# Mutations in a minibinder against a DUF3102 domain-containing protein

Target sequence: MQKSFINTDNLNSVNDCLQQLVIAEETQLSIEDQLSNSNSSSEWSAWRKKAENALRVVKAKRRIITARLAVLRQIEKENNMQLHQRHNDYLVAELKKIVTPSSFERCVRRVDEKLEGSIE

Starting binder: SEEELRSLMEQARSAGSPRERREYLRRIKAILREARSRAGSGSGREEYMRVMDLFSDFVLELDREERQ

Modelled complex:
Amino acid sequence: MQKSFINTDNLNSVNDCLQQLVIAEETQLSIEDQLSNSNSSSEWSAWRKKAENALRVVKAKRRIITARLAVLRQIEKENNMQLHQRHNDYLVAELKKIVTPSSFERCVRRVDEKLEGSIE
Amino acid sequence: SEEELRSLMEQARSAGSPRERREYLRRIKAILREARSRAGSGSGREEYMRVMDLFSDFVLELDREERQ
Repeated sequence: MQKSFINTDNLNSVNDCLQQLVIAEETQLSIEDQLSNSNSSSEWSAWRKKAENALRVVKAKRRIITARLAVLRQIEKENNMQLHQRHNDYLVAELKKIVTPSSFERCVRRVDEKLEGSIE
Repeated sequence: SEEELRSLMEQARSAGSPRERREYLRRIKAILREARSRAGSGSGREEYMRVMDLFSDFVLELDREERQ
């Protein structure tokens, strides 16, 4: 039985986890299909036991990848929010250098008004 | 595209056979890889992030349902 290689090592990004989870789902479905089609006679019981063990291993690997995915989603979300904030901070700093102080203050007031109007 | 991904995820969830479901998952895998290849641009990166977030929600939901 040729098994797909499900790699739970070096899961360093959300994409890595998702690619492995698709492979794991494909593998699990293939094993389940084989089990539903197999003869339960004693002649093939060794092959059935191997397939059931493979299914347990795939399900265990899915749990590992899923736990890692949840962590990486949070980390990537936080990093992306920080990058957006830093980008915005730099942009505001550069704009402040080229506008008058009164124009800048007027912009600040308009932003504050929009934020107060959106709080509900 | 995001719309194509949403359609494939719904089809995979409602698939009537394991073979059919595997085919939809294979197409989703292709979409994810294509979105990553386009992620070098600003608009491509935004699409990639949305696609990854959508599929992550789907996979986590499926996993939770199977445990119940």

All structures and outcomes here were computed, and none was measured in a laboratory.

## The binder's helix 3 and the start of helix 2

The first variant was R22N/E23F/E66D. On the binder's helix 2, Arg22 lay against target Glu26 and Leu29, while Glu23 had no lasting contact. On helix 3, Glu66 paired with target Arg62 but sat near the like-charged target Glu25. The variant was a poorer predicted binder than the starting design. It had no reliable placement, and no single mutation could be blamed.

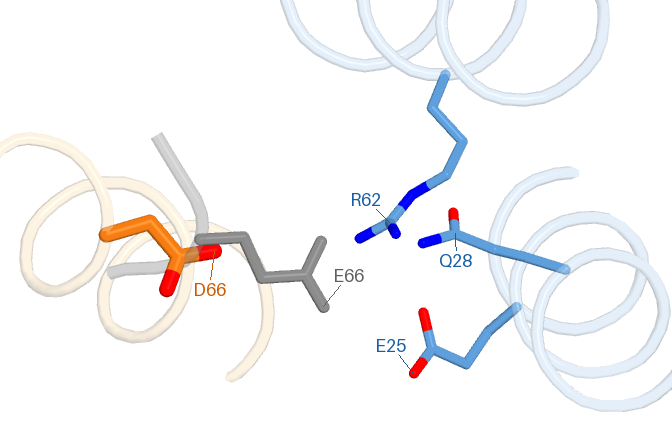
E66D overlaid on the earlier pose near target Glu25, Gln28 and Arg62, with the old side chain gray, the new one orange and target residues blue. In every panel, a dashed line is a polar contact in that particular model; some don't hold up in repeat predictions, and the text doesn't count them.

E66D alone shortened the acid lying between target Glu25 and Arg62. Computed binding went up, making this variant the incumbent, the design that subsequent mutations were built on and compared with. Asp66 kept the salt bridge and hydrogen-bonded to target Gln28, while binder Val59 reached target Leu18. The shorter side chain may have placed its charge better, although it traded proximity to target Glu25 for proximity to Glu32.

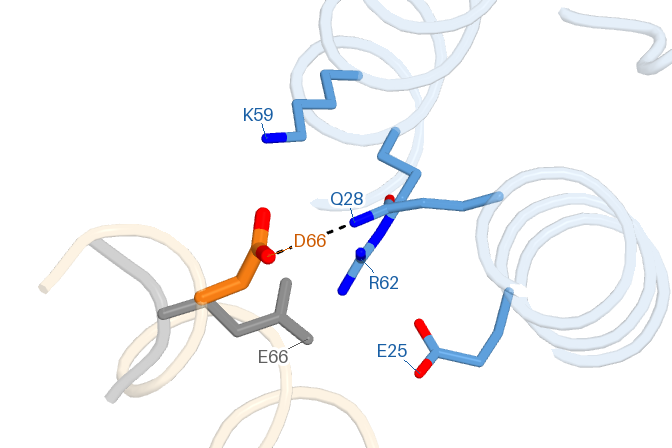
E66D with target Glu25, Gln28, Lys59 and Arg62.

S56A removed the hydroxyl from a helix 3 serine resting against target Arg73. The mutation was predicted to be harmful. Ala56 touched target Leu18 as well as Arg73, but binder Lys29 lost target Val22. A small polar group may suit this site, though the contacts did not settle the cause.

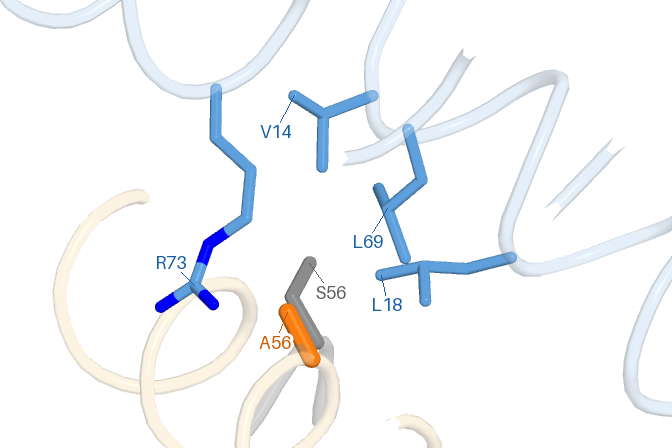
S56A with target Val14, Leu18, Leu69 and Arg73.

M49R put a charge on helix 3 where methionine had met target Asn80. Computed binding fell sharply. Arg49 found no stable partner. Binder Asp63 gained target Thr66 but lost its salt bridge to Arg62, and the Val59 and Asp66 contacts gained with E66D disappeared. Losing the methionine's packing may have shifted the whole helix.

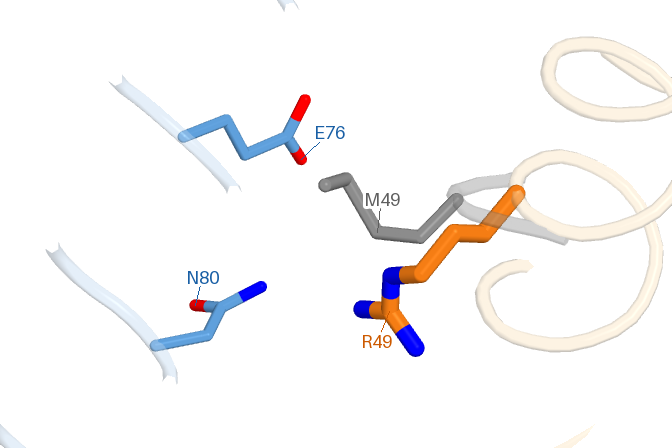
M49R with target Glu76 and Asn80.

## The helix 2 face

In R19K/R22Y/S56E, the replaced binder residues were Arg19, salt-bridged to target Asp33; Arg22, against target Glu26 and Leu29; and Ser56, against target Arg73. This was a much poorer predicted binder, with no dependable docking. Lysine kept the charge at 19, so the larger chemical changes at 22 and 56 were plausible but unproven causes.

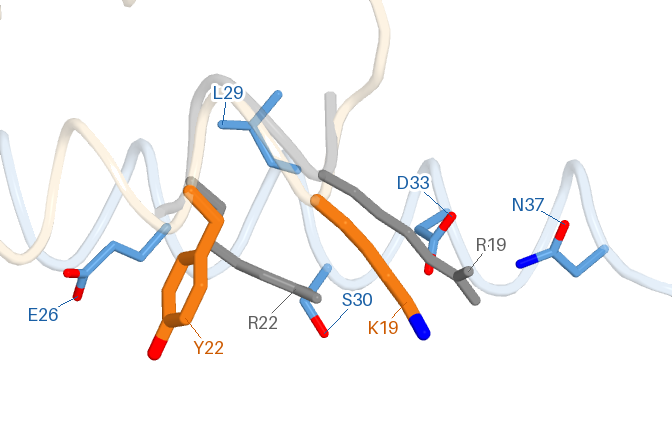
R22Y and R19K overlaid on the earlier pose, with target Glu26, Leu29, Ser30, Asp33 and Asn37.

R26K altered a binder arginine that only grazed target Glu26. Computed binding went down. Lys26 held no persistent contact, and binder Asp63 lost its salt bridge to target Arg62, although binder Leu60 and Asp66 gained target Thr66 and Lys59, respectively. Arginine's longer reach may have mattered.

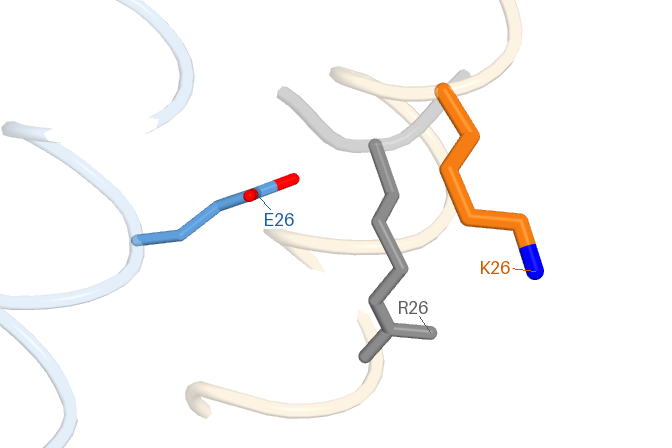
R26K with target Glu26.

P18I/R22P/L32E changed binder Pro18, which rested on target Leu29; Arg22, on target Glu26 and Leu29; and Leu32, which brushed target Gln19. The combination was predicted to be severely damaging, and no clear binding arrangement emerged. Proline inside helix 2 could have disrupted its backbone hydrogen bonds, but that effect was not isolated.

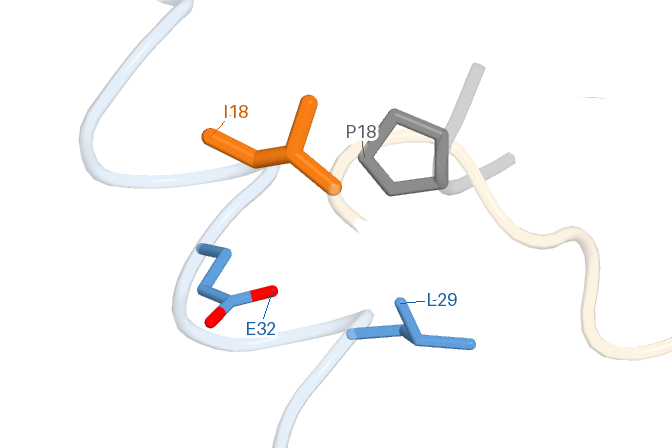
P18I overlaid on the earlier pose, with target Leu29 and Glu32.

P18D/M49E/S56D introduced acids at binder positions touching target Leu29, Asn80 and Arg73, respectively. Computed binding dropped steeply, leaving the binder's position uncertain. Charged groups are costly to remove from water and may have suited these packing sites poorly, even with an arginine nearby.

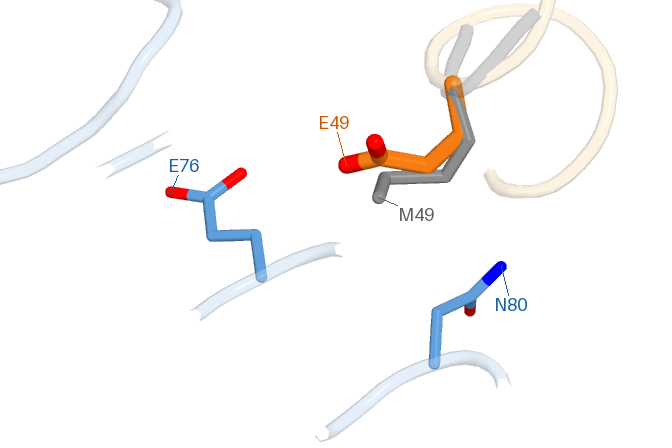
M49E overlaid on the earlier pose, with target Glu76 and Asn80.

L32F enlarged the binder leucine that skimmed target Gln19. It was predicted to be very harmful. Phe32 reached target Leu18, and binder Leu62 and Asp63 gained target Glu25 and Thr66, while binder Arg22 lost target Glu26. The ring may have forced a less favorable fit despite the added contacts.

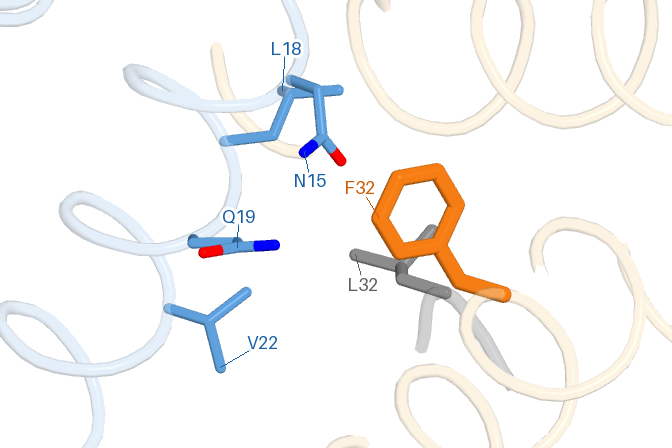
L32F with target Asn15, Leu18, Gln19 and Val22.

K29L/L32I/R36E replaced binder residues lying on target Val22, at the edge of Gln19 and on Asn15, respectively. The result was a poorer predicted binder. Leu29 touched target Gln19 and Val22, but Ile32 had no regular partner and Glu36 scarcely reached Asn15. Binder Arg26 paired with target Glu26, yet binder Arg21 and Arg22 left target Leu29, and Asp66 lost target Gln28 and approached Glu25. Looser packing at both ends of the helix 2 face may have outweighed the gains.

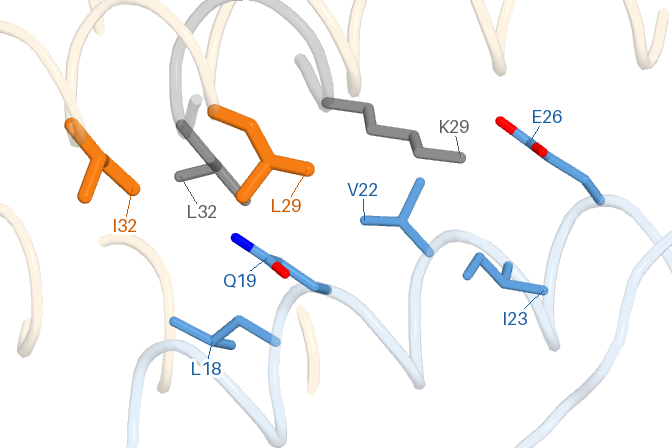
K29L and L32I with target Leu18, Gln19, Val22, Ile23 and Glu26.

K29L by itself exchanged the lysine on target Val22 for a nonpolar side chain. Computed binding went down markedly, and the complex could not be modelled with confidence. Leucine would ordinarily suit a valine neighbor, and the contacts offered no explanation.

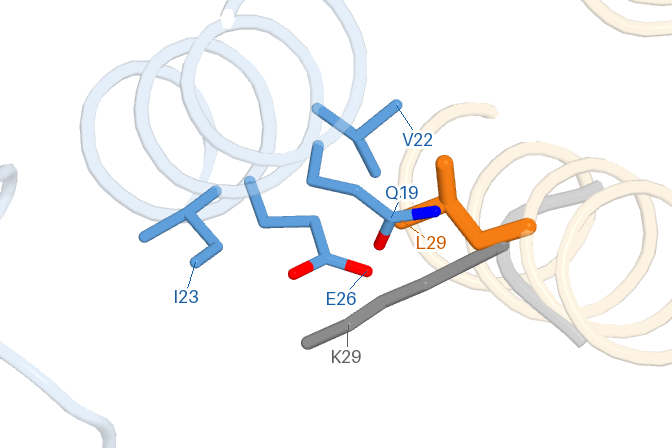
K29L overlaid on the earlier pose, with target Gln19, Val22, Ile23 and Glu26.

R36L replaced the binder arginine lying against target Asn15. This was predicted to be damaging. Leu36 still touched Asn15, but its side chain could not hydrogen-bond, which may have made it a poor match for the amide.

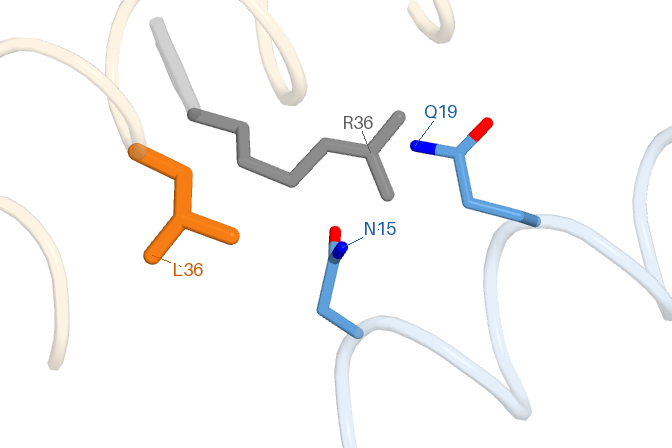
R36L with target Asn15 and Gln19.

## Where both binder helices meet the target's Asn15–Val22 stretch and Arg73

D53E/S56D/V59L altered three helix 3 residues: Asp53, salt-bridged to target Arg73; Ser56, against the same arginine; and Val59, on target Leu18 and Leu21. The variant was a far poorer predicted binder and had no well-defined placement. Every mutation added bulk, so crowding was possible, as was repulsion among the binder's acids.

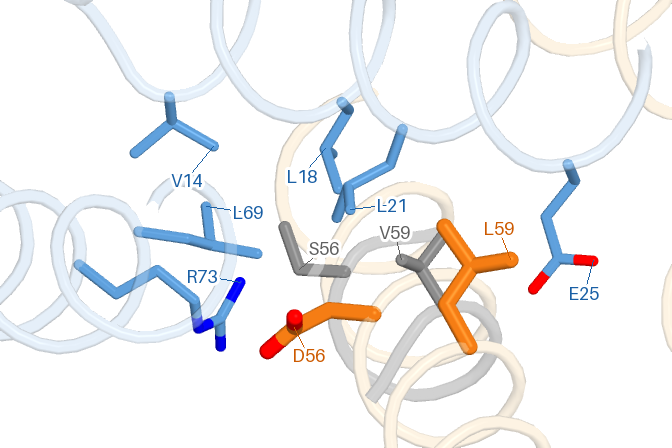
S56D and V59L with target Val14, Leu18, Leu21, Glu25, Leu69 and Arg73.

L60E placed an acid where binder Leu60 met target Leu69. It was predicted to be highly damaging, and the binder's location became uncertain. A carboxylate probably could not replace the hydrophobic contact between the leucines.

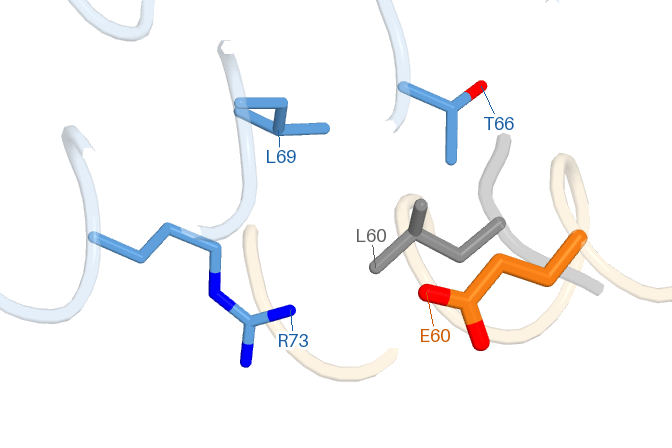
L60E with target Thr66, Leu69 and Arg73.

Y48L removed the binder's aromatic ring beside target Asn15. Computed binding fell substantially, with no trustworthy arrangement of the complex. Leucine lacked tyrosine's reach and hydroxyl, either of which may have supported this contact.

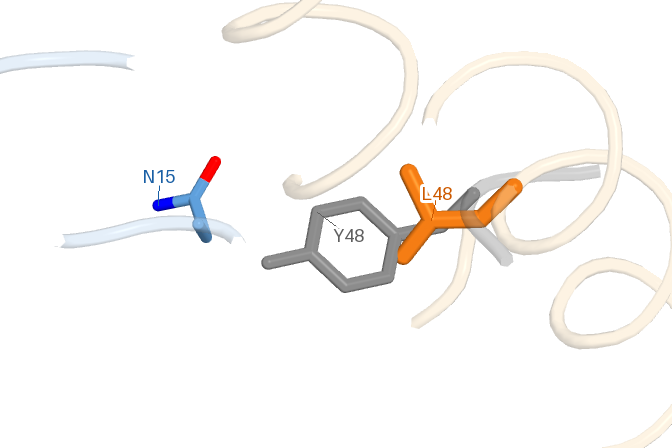
Y48L with target Asn15.

R22G/K29L/R36Q replaced basic helix 2 residues that touched target Glu26 and Leu29, target Val22 and target Asn15, respectively. It was a far better predicted binder and became the incumbent. Gly22 only brushed target Val22 and Glu26, Leu29 nestled against target Leu18, Gln19 and Val22, and Gln36 hydrogen-bonded to target Asn15. Binder Pro18, Arg21 and Leu25 added packing on target Ser30, Glu25 and Val22, respectively, while binder Met52 left target Asn15 and Leu18, and Asp66 lost target Gln28.

Removing the side chain at 22 may have let helix 2 settle closer and seat the leucine. Because K29L alone had been predicted to be very harmful, the gain depended on one or both accompanying mutations, neither of which was tested singly.

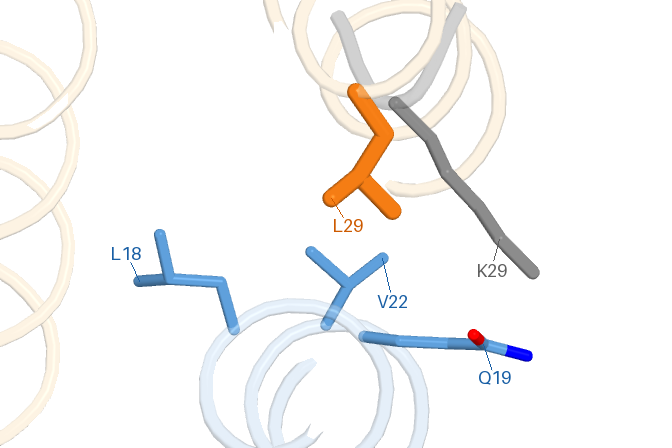
K29L with target Leu18, Gln19 and Val22, with the old binder overlaid on the new pose.

## What the target wants from a binder

The best design overall carried R22G/K29L/R36Q/E66D. It was a far better predicted binder than the starting design, with a confidently modelled interface.

Final binder: SEEELRSLMEQARSAGSPRERGEYLRRILAILREAQSRAGSGSGREEYMRVMDLFSDFVLELDREDRQ

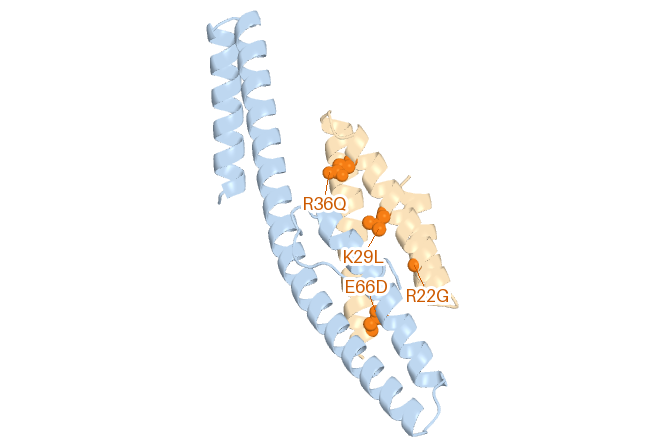
The final complex, with the target pale blue, the binder pale orange and side chains that differ from the start shown as orange spheres.

The predictions favored a hydrophobic center of moderate bulk, with binder Leu25, Leu29, Phe55 and Val59 covering target Leu18, Leu21 and Val22, and binder Leu60 on target Leu69. Leucine at 29 was favored only alongside Gly22 and Gln36. Binder Pro18 on target Leu29 and Met49 on target Glu76 and Asn80 extended the packing.

Around this center, the predictions favored matched polar groups. Binder Gln36 and Tyr48 hydrogen-bonded to target Asn15, and a small, polar Ser56 lay against target Arg73. Binder Arg21 and Arg26 paired with target Glu25 and Glu26, Asp53 and Asp57 with target Arg73, and Asp63 and Asp66 with target Arg62. The shorter acid was preferred at 66, although it remained near target Glu25.

Single mutations argued against arginine at binder position 49, glutamate at 60, phenylalanine at 32, leucine at 36 or 48, alanine at 56 and lysine at 26. Acids at 56 were disfavored too, but were seen only in combinations. Overall, the predictions favored fitting the helix 2 face as a unit over adding contacts one at a time.